# Mutating a minibinder against a phage gp6-like head-tail connector protein

The target is the phage gp6-like head-tail connector protein from an Alphaproteobacteria bacterium.

Target sequence: MQLNRITAPAAEPVTLAEAKAHARIDIADDDALITRCIAAAREWVEAETGRALMTQTWRLTLDAWPDGGAVILRRPPVQSVAEIRTFTAGGVAAIWVASNYGLALGREPQALMRVSAAWPVPGRTRAGIEIDITCGYGALPTDVPAVLRQAVLVQTARLYARRGEDEAAAPLDVLAMIAPYRVITL

Starting binder sequence: MEKLKKLIKALKKEGYDFILVYNAAANTLHLFVFEDPDSKIPIGSVSVSAKESATPKELAKEFLS

Predicted starting complex, target first:
Amino acid sequence: MQLNRITAPAAEPVTLAEAKAHARIDIADDDALITRCIAAAREWVEAETGRALMTQTWRLTLDAWPDGGAVILRRPPVQSVAEIRTFTAGGVAAIWVASNYGLALGREPQALMRVSAAWPVPGRTRAGIEIDITCGYGALPTDVPAVLRQAVLVQTARLYARRGEDEAAAPLDVLAMIAPYRVITL
Amino acid sequence: MEKLKKLIKALKKEGYDFILVYNAAANTLHLFVFEDPDSKIPIGSVSVSAKESATPKELAKEFLS
């Protein structure tokens, strides 16, 4: 399974003003740097938790459908499956009819499941299946759990304070904050 | 929709395994019932139309909480 982001979130889970207030920064000279630190911190939290914070789209690429009839979708929370495509040996895409599949409710990570039709068979044996998902807690920063928003603020301040310096120590305080949100994959 | 809730309650009470699948394109819910957690072929299924404007999160809360 290969997983690639297609559409980045339209906004960050915290604002520049919030990040500056958290770090007690009252000058504008570093606003561009702080903005980059916010993005880096958000990516770090997303990577460490395995989650999408703000609404964004990802593409899952498969070579074959799993035997059990369910595809575990990474980057929870998943809002929807936008499209499923299979490819011929010549690389021509076919869109699988959306009435054939749905999301299994009630657990994270969510699963993609067939309704009744068999999985469409790709003609291309490598990367012959693409699944586009919309994921994230929502389009508004307030949709993101407060602890995760705080972790982004803490990590932003850490990255800003360490600009131009080497860092070997792990950010143990932030890791403890996000630990309950780590996706468990069996 | 009330019949589906009643059925899910009965399945939970009797200890059956089940999966509720939301199909957004048709706005339908599909309940698949299994004899045990290891079964890959359902012993029964039912589908119903979901109410308009329901999100997957709202549907999960309504039927599975």

All structures are predicted, and each effect reflects a model's assessment of the interface rather than a measurement.

1. With N23→V + S47→K, predicted affinity rises over the starting design, and this variant becomes the template. In the binder's first strand, N23 hydrogen-bonds to the backbone of target A98, S99 and Y101. Valine gives up those bonds and rests against target S99 and Y101 instead. Its preference for β-strands may compensate, but it cannot be credited alone, since position 47 in the third strand also changes, though without any steady target contact.

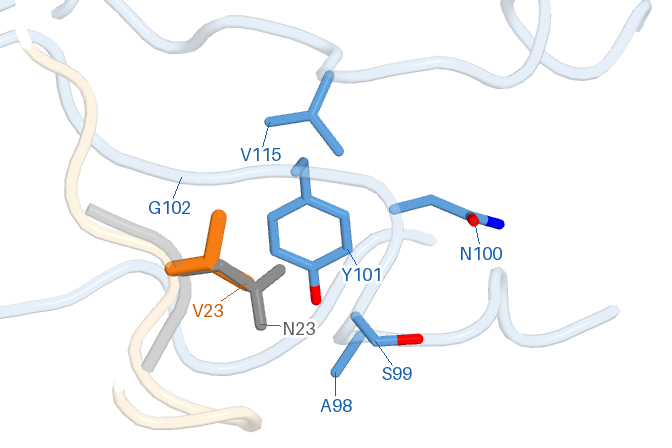
N23→V beside target A98 to G102 and V115, with the old side chain in gray, the new one in orange and target residues in blue. The close-ups each come from a single predicted structure, whose polar contacts are dashed; the description keeps to bonds found in a majority of the models.

2. M1→S + D17→Y + A26→K is predicted to strengthen binding, and all three mutations carry forward. Binder positions 1 and 17 have no lasting contact with the target before or after. At loop position 26, lysine reaches target S99, which alanine did not. The longer side chain plausibly extends the interface, although its effect is not separated from the other two.

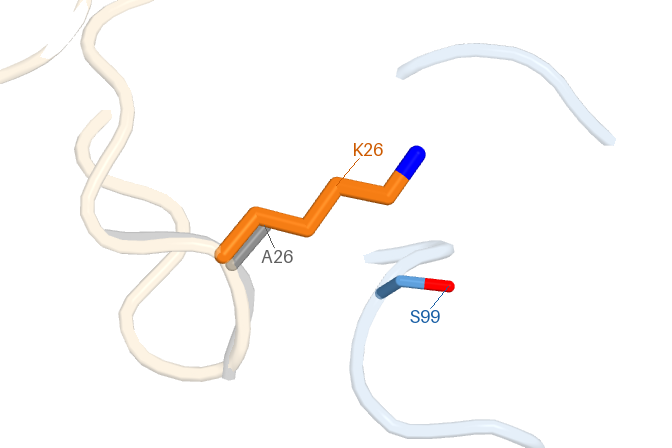
A26→K with target S99.

3. L20→E + V23→I + A25→E is expected to hurt badly, so the template stays. In the template, binder L20 pairs its backbone with target L105 and packs against that leucine, while binder V23 meets target S99, Y101 and V115, and binder A25 lies on target A98 and S99. The variant cannot be placed reliably, leaving no new contacts to read. A charge beside target L105 is a likely cost, but the larger side chains at 23 and 25 could also contribute.

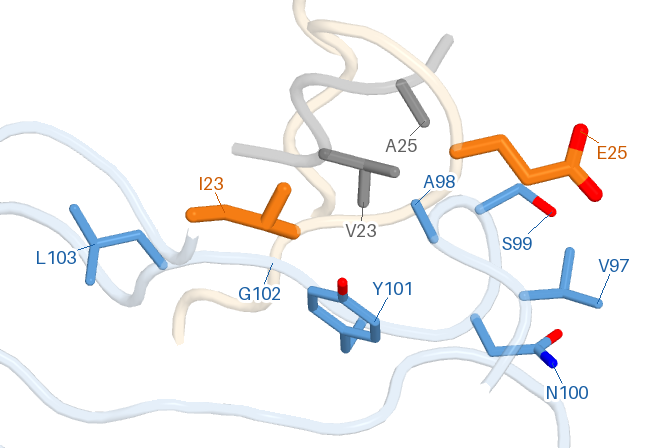
V23→I + A25→E, overlaid on the template's pose, with target V97 to L103.

4. Predicted affinity falls steeply with I19→D + A25→I + P56→I + A60→L, and the variant is dropped. Beforehand, binder I19 grazes target A104 and M113, and binder A25 sits against target A98 and S99. From the binder's second helix, P56 rests on target L103 and A60 brushes target L105 and G106. The variant has no dependable binding position, so we can only suspect that aspartate suits its nonpolar neighbours poorly, or that the added bulk does not fit.

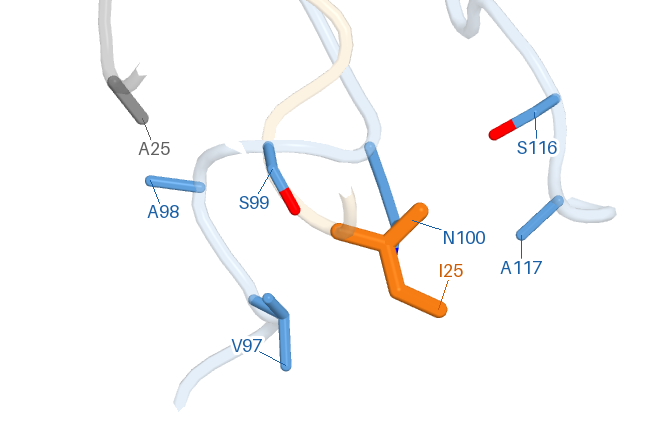
A25→I, superposed on the template's pose, with target V97 to N100, S116 and A117.

5. L20→F + P56→S + L59→E + L64→F is predicted to diminish binding and is not kept. Both phenylalanines find partners: binder F20 retains the backbone pairing and packing with target L105, and binder F64 covers target L105 and G106. Binder F32 also picks up target M113. However, binder S56 loses target L103, and binder E59 loses a light touch on target L105. Making this face of the helix more polar may be the cost, though the aromatic rings could also fit less well than leucine.

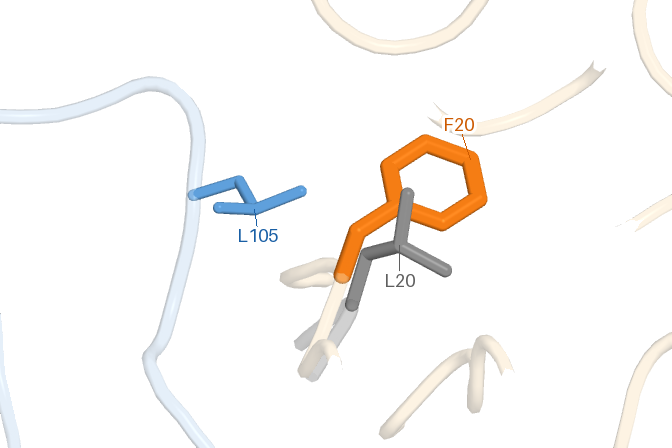
L20→F with target L105.

6. I19→V + Y22→K brings a large drop in predicted affinity, leaving the template unchanged. Binder V19 packs against target A104 but no longer grazes M113. Binder K22 keeps the tyrosine's backbone bond to target L103 and its contact with target L105. Nearby, binder A24 gains backbone pairing and packing with target Y101, while binder V23 leaves target Y101 and V115, and binder K26 leaves target S99. A flexible, charged lysine may cover a leucine less well than an aromatic ring does, but these mixed changes only partly explain so large a loss.

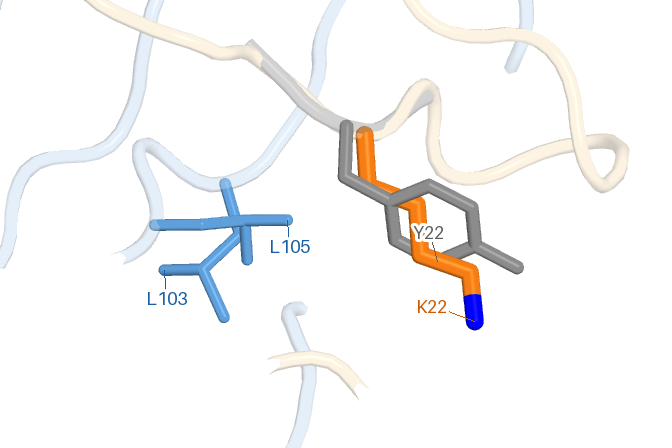
Y22→K with target L103 and L105.

7. V23→N + K26→A + A60→V leaves predicted affinity about level, and the template is retained. The restored asparagine again bonds to the backbone of target A98, S99 and Y101, while binder positions 25 and 26 both lose target S99. On the binder's helix, V60 and L59 now settle against target L105, and in the strand V21 gains target A104. Gains and losses may be cancelling. Asparagine at 23 is evidently workable in this setting, so valine's advantage there remains uncertain.

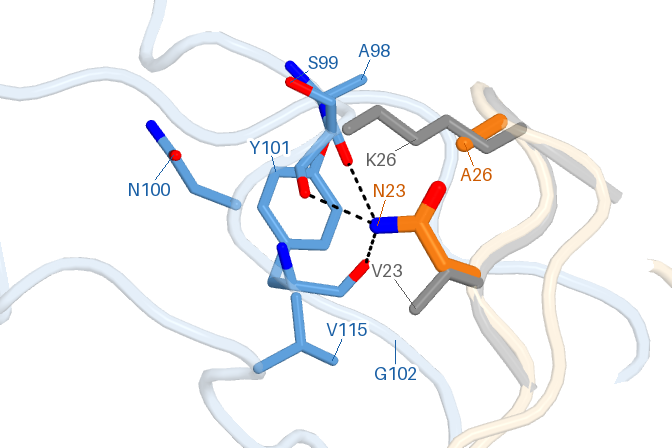
V23→N + K26→A with target A98 to G102 and V115.

8. V21→F + P56→K + A60→S + L64→A is predicted to weaken binding severely and is set aside. In the template, binder V21 nestles among target G102, M113 and V115, while binder P56, A60 and L64 face the target's L103 to G106 stretch. No trustworthy arrangement emerges for the variant. Phenylalanine may be too large for the valine's place, and the helix mutations probably remove useful nonpolar cover, but their shares cannot be separated.

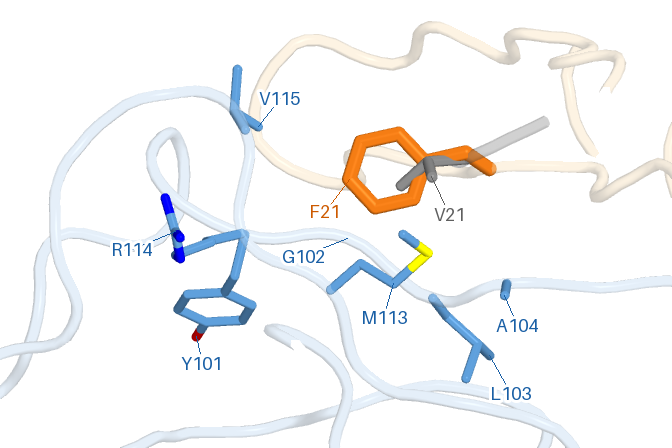
V21→F, placed on the template's pose, with target Y101 to A104 and M113 to V115.

9. With A25→D + L59→K, predicted affinity falls sharply, and neither mutation is kept. Binder D25 still lies on target A98 and S99, whereas binder K59 loses the leucine's slight contact with target L105. Binder V23 and H30 also let go of target V115, and binder L64 of target L105. New packing by binder I19, F32 and K40, on target A104, M113 and D67 respectively, apparently does not compensate. Either new charge could be disturbing how the nonpolar surfaces sit together.

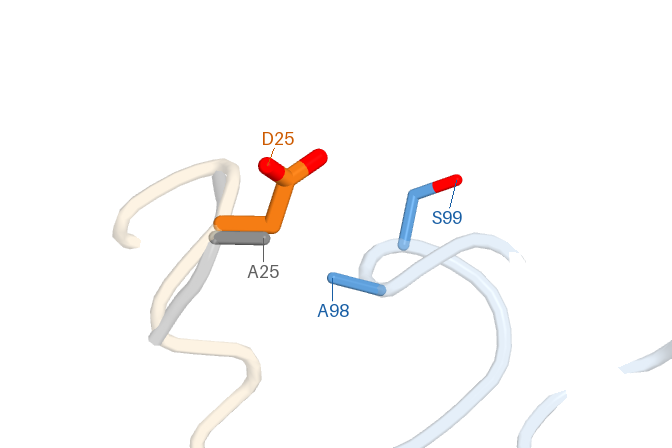
A25→D with target A98 and S99.

10. A24→Q + N27→P + F34→Y + I41→E is predicted to boost binding, making this variant the new template. None of the old side chains had a steady target contact. Now binder Q24 just reaches target Q79 and S80, and Y34, in the binder's second strand, skims target M113. Binder P27 and E41 have no stable partners, and binder A25 loses target S99. Such small changes do not clearly explain the gain. Proline may stiffen the loop and glutamate may suit an exposed site, but neither is tested alone.

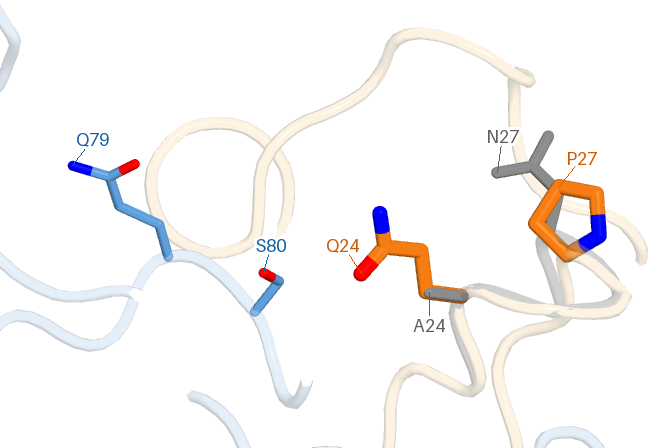
A24→Q + N27→P with target Q79 and S80.

11. V23→N + E41→I + A50→K + P56→I is expected to hurt greatly, and the template holds. Binder N23 trades the valine's packing on target Y101 and V115 for the familiar backbone bonds. Binder I56 loses the proline's contact with target L103, while loop positions 41 and 50 remain without steady partners. Elsewhere, binder Q24 bonds to the backbone of target V81, binder K40 meets target G68, and binder A25 replaces K26 on target S99. Since asparagine was tolerated in variant 7, the cause may lie in the other mutations or in the altered loop around it.

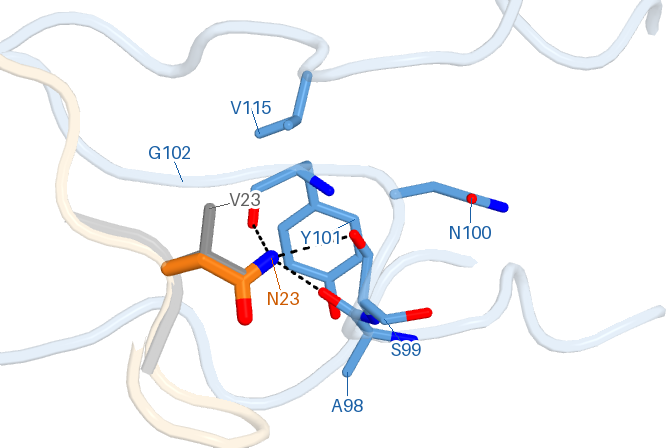
V23→N with target A98 to G102 and V115.

12. L20→F + F32→Y lowers predicted affinity by a wide margin and is discarded. Binder F20 preserves the leucine's backbone bond and packing with target L105. In the binder's second strand, F32 sat against target V115, but tyrosine only brushes target R114, V115 and S116. Salt bridges appear from binder K40 to target D67 and from binder E41 to target R114, without rescuing the variant. The added hydroxyl may spoil a nonpolar fit, although F20, also present in variant 5, remains a suspect.

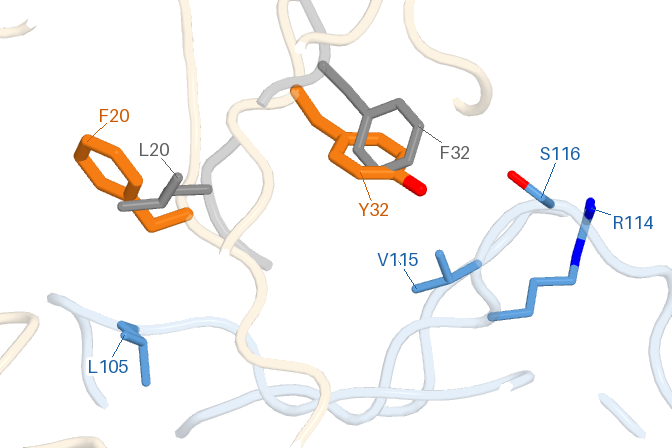
L20→F + F32→Y with target L105, R114, V115 and S116.

13. Q24→E + L59→S + A60→R + L64→T is predicted to weaken binding, so it is not adopted. Binder E24 keeps only a faint contact with target S80. On the binder's helix, S59 and T64 both lose target L105, although R60 now leans on it. Binder F32 gains target M113, binder K40 gains target D67, and binder E41 forms a salt bridge with target R114. The likeliest reading is that small polar residues cannot replace the leucines around target L105, though the new charges may matter too.

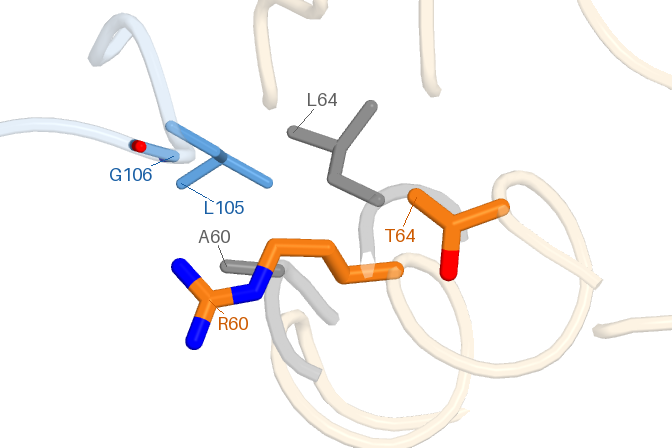
A60→R + L64→T with target L105 and G106.

14. Predicted affinity falls far below the template's with I19→L + L20→A + V23→T, and the variant is rejected. Binder L19 adds target A104 to its contact with M113. Binder A20 still pairs and packs with target L105, but offers much less side chain, and binder L64 loses that residue. Binder T23, though shaped like valine, only grazes target S99, Y101, G102 and V115. Binder V21 gains target A104, and binder Q24 engages target S80 and the V81 backbone. Thinner hydrophobic packing in the centre probably outweighs these additions.

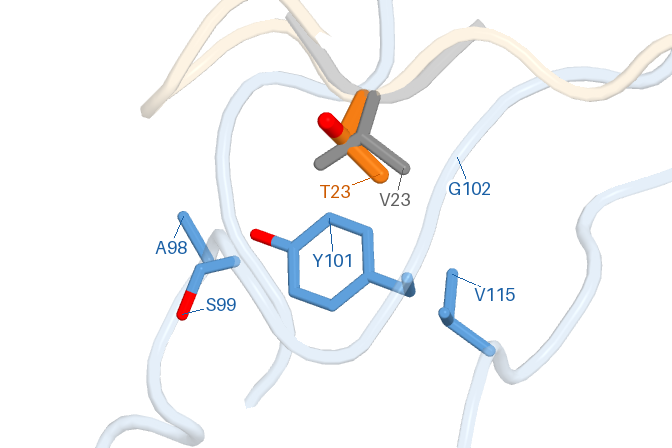
V23→T with target A98, S99, Y101, G102 and V115.

15. Y34→F + P56→I is predicted to diminish binding, and the template stands. Binder position 34 touches target M113 lightly with either ring, whereas binder I56 again fails to reach target L103. Binder F32 gains target M113, and binder K40 packs against target D67 and pairs its backbone with target G69. Losing the proline's packing, or its shaping of the helix, is a reasonable explanation, though removal of the tyrosine hydroxyl cannot be excluded.

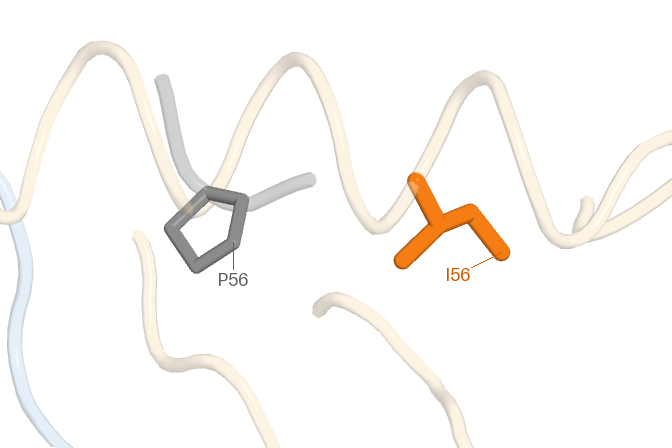
P56→I, with the template laid onto the variant's pose and no target residue near enough to draw.

The best design overall is variant 10, which has a confidently modelled interface and far higher predicted affinity than the start. It carries M1→S + D17→Y + N23→V + A24→Q + A26→K + N27→P + F34→Y + I41→E + S47→K.

Final binder sequence: SEKLKKLIKALKKEGYYFILVYVQAKPTLHLFVYEDPDSKEPIGSVKVSAKESATPKELAKEFLS

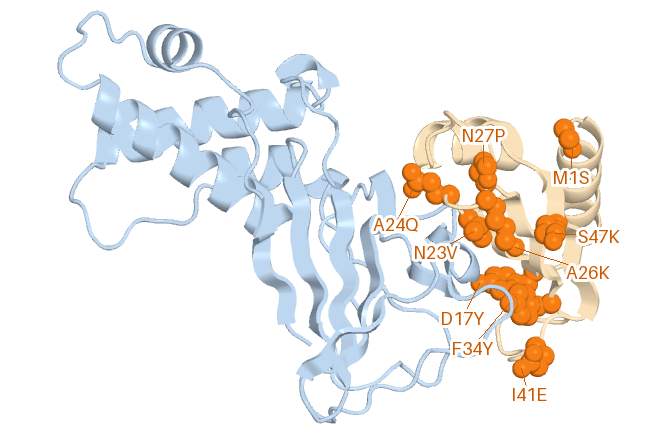
The final complex, with the target in pale blue, the binder in pale orange and side chains that differ from the start as orange spheres.

Against this target, the predictions favor a binder strand that pairs with the target's strand and is surrounded by close nonpolar packing. Binder L20 and Y22 make the backbone bonds to target L105 and L103, respectively, and both pack against L105. Binder I19 and V21 cover target M113, and binder H30 and F32 cover target V115. The preferred pattern is moderately sized aliphatic side chains at binder positions 19 to 21, tyrosine at 22 and phenylalanine at 32. Valine serves at 23, with asparagine tolerated in one setting. In the binder's loop, a small A25 and a long K26 meet target A98 and S99.

On the binder's helix, the predictions favor P56 against target L103 and leucines at 59 and 64 near target L105. Every variant replacing one of these has lower predicted affinity, though always alongside other mutations. With the same caveat, they disfavor charges at binder positions 19, 20, 22, 25 and 59, and extra bulk at 20, 21 and 25. Peripheral salt bridges and hydrogen bonds appear in several poorer variants, so they are not expected to make up for lost packing in the centre.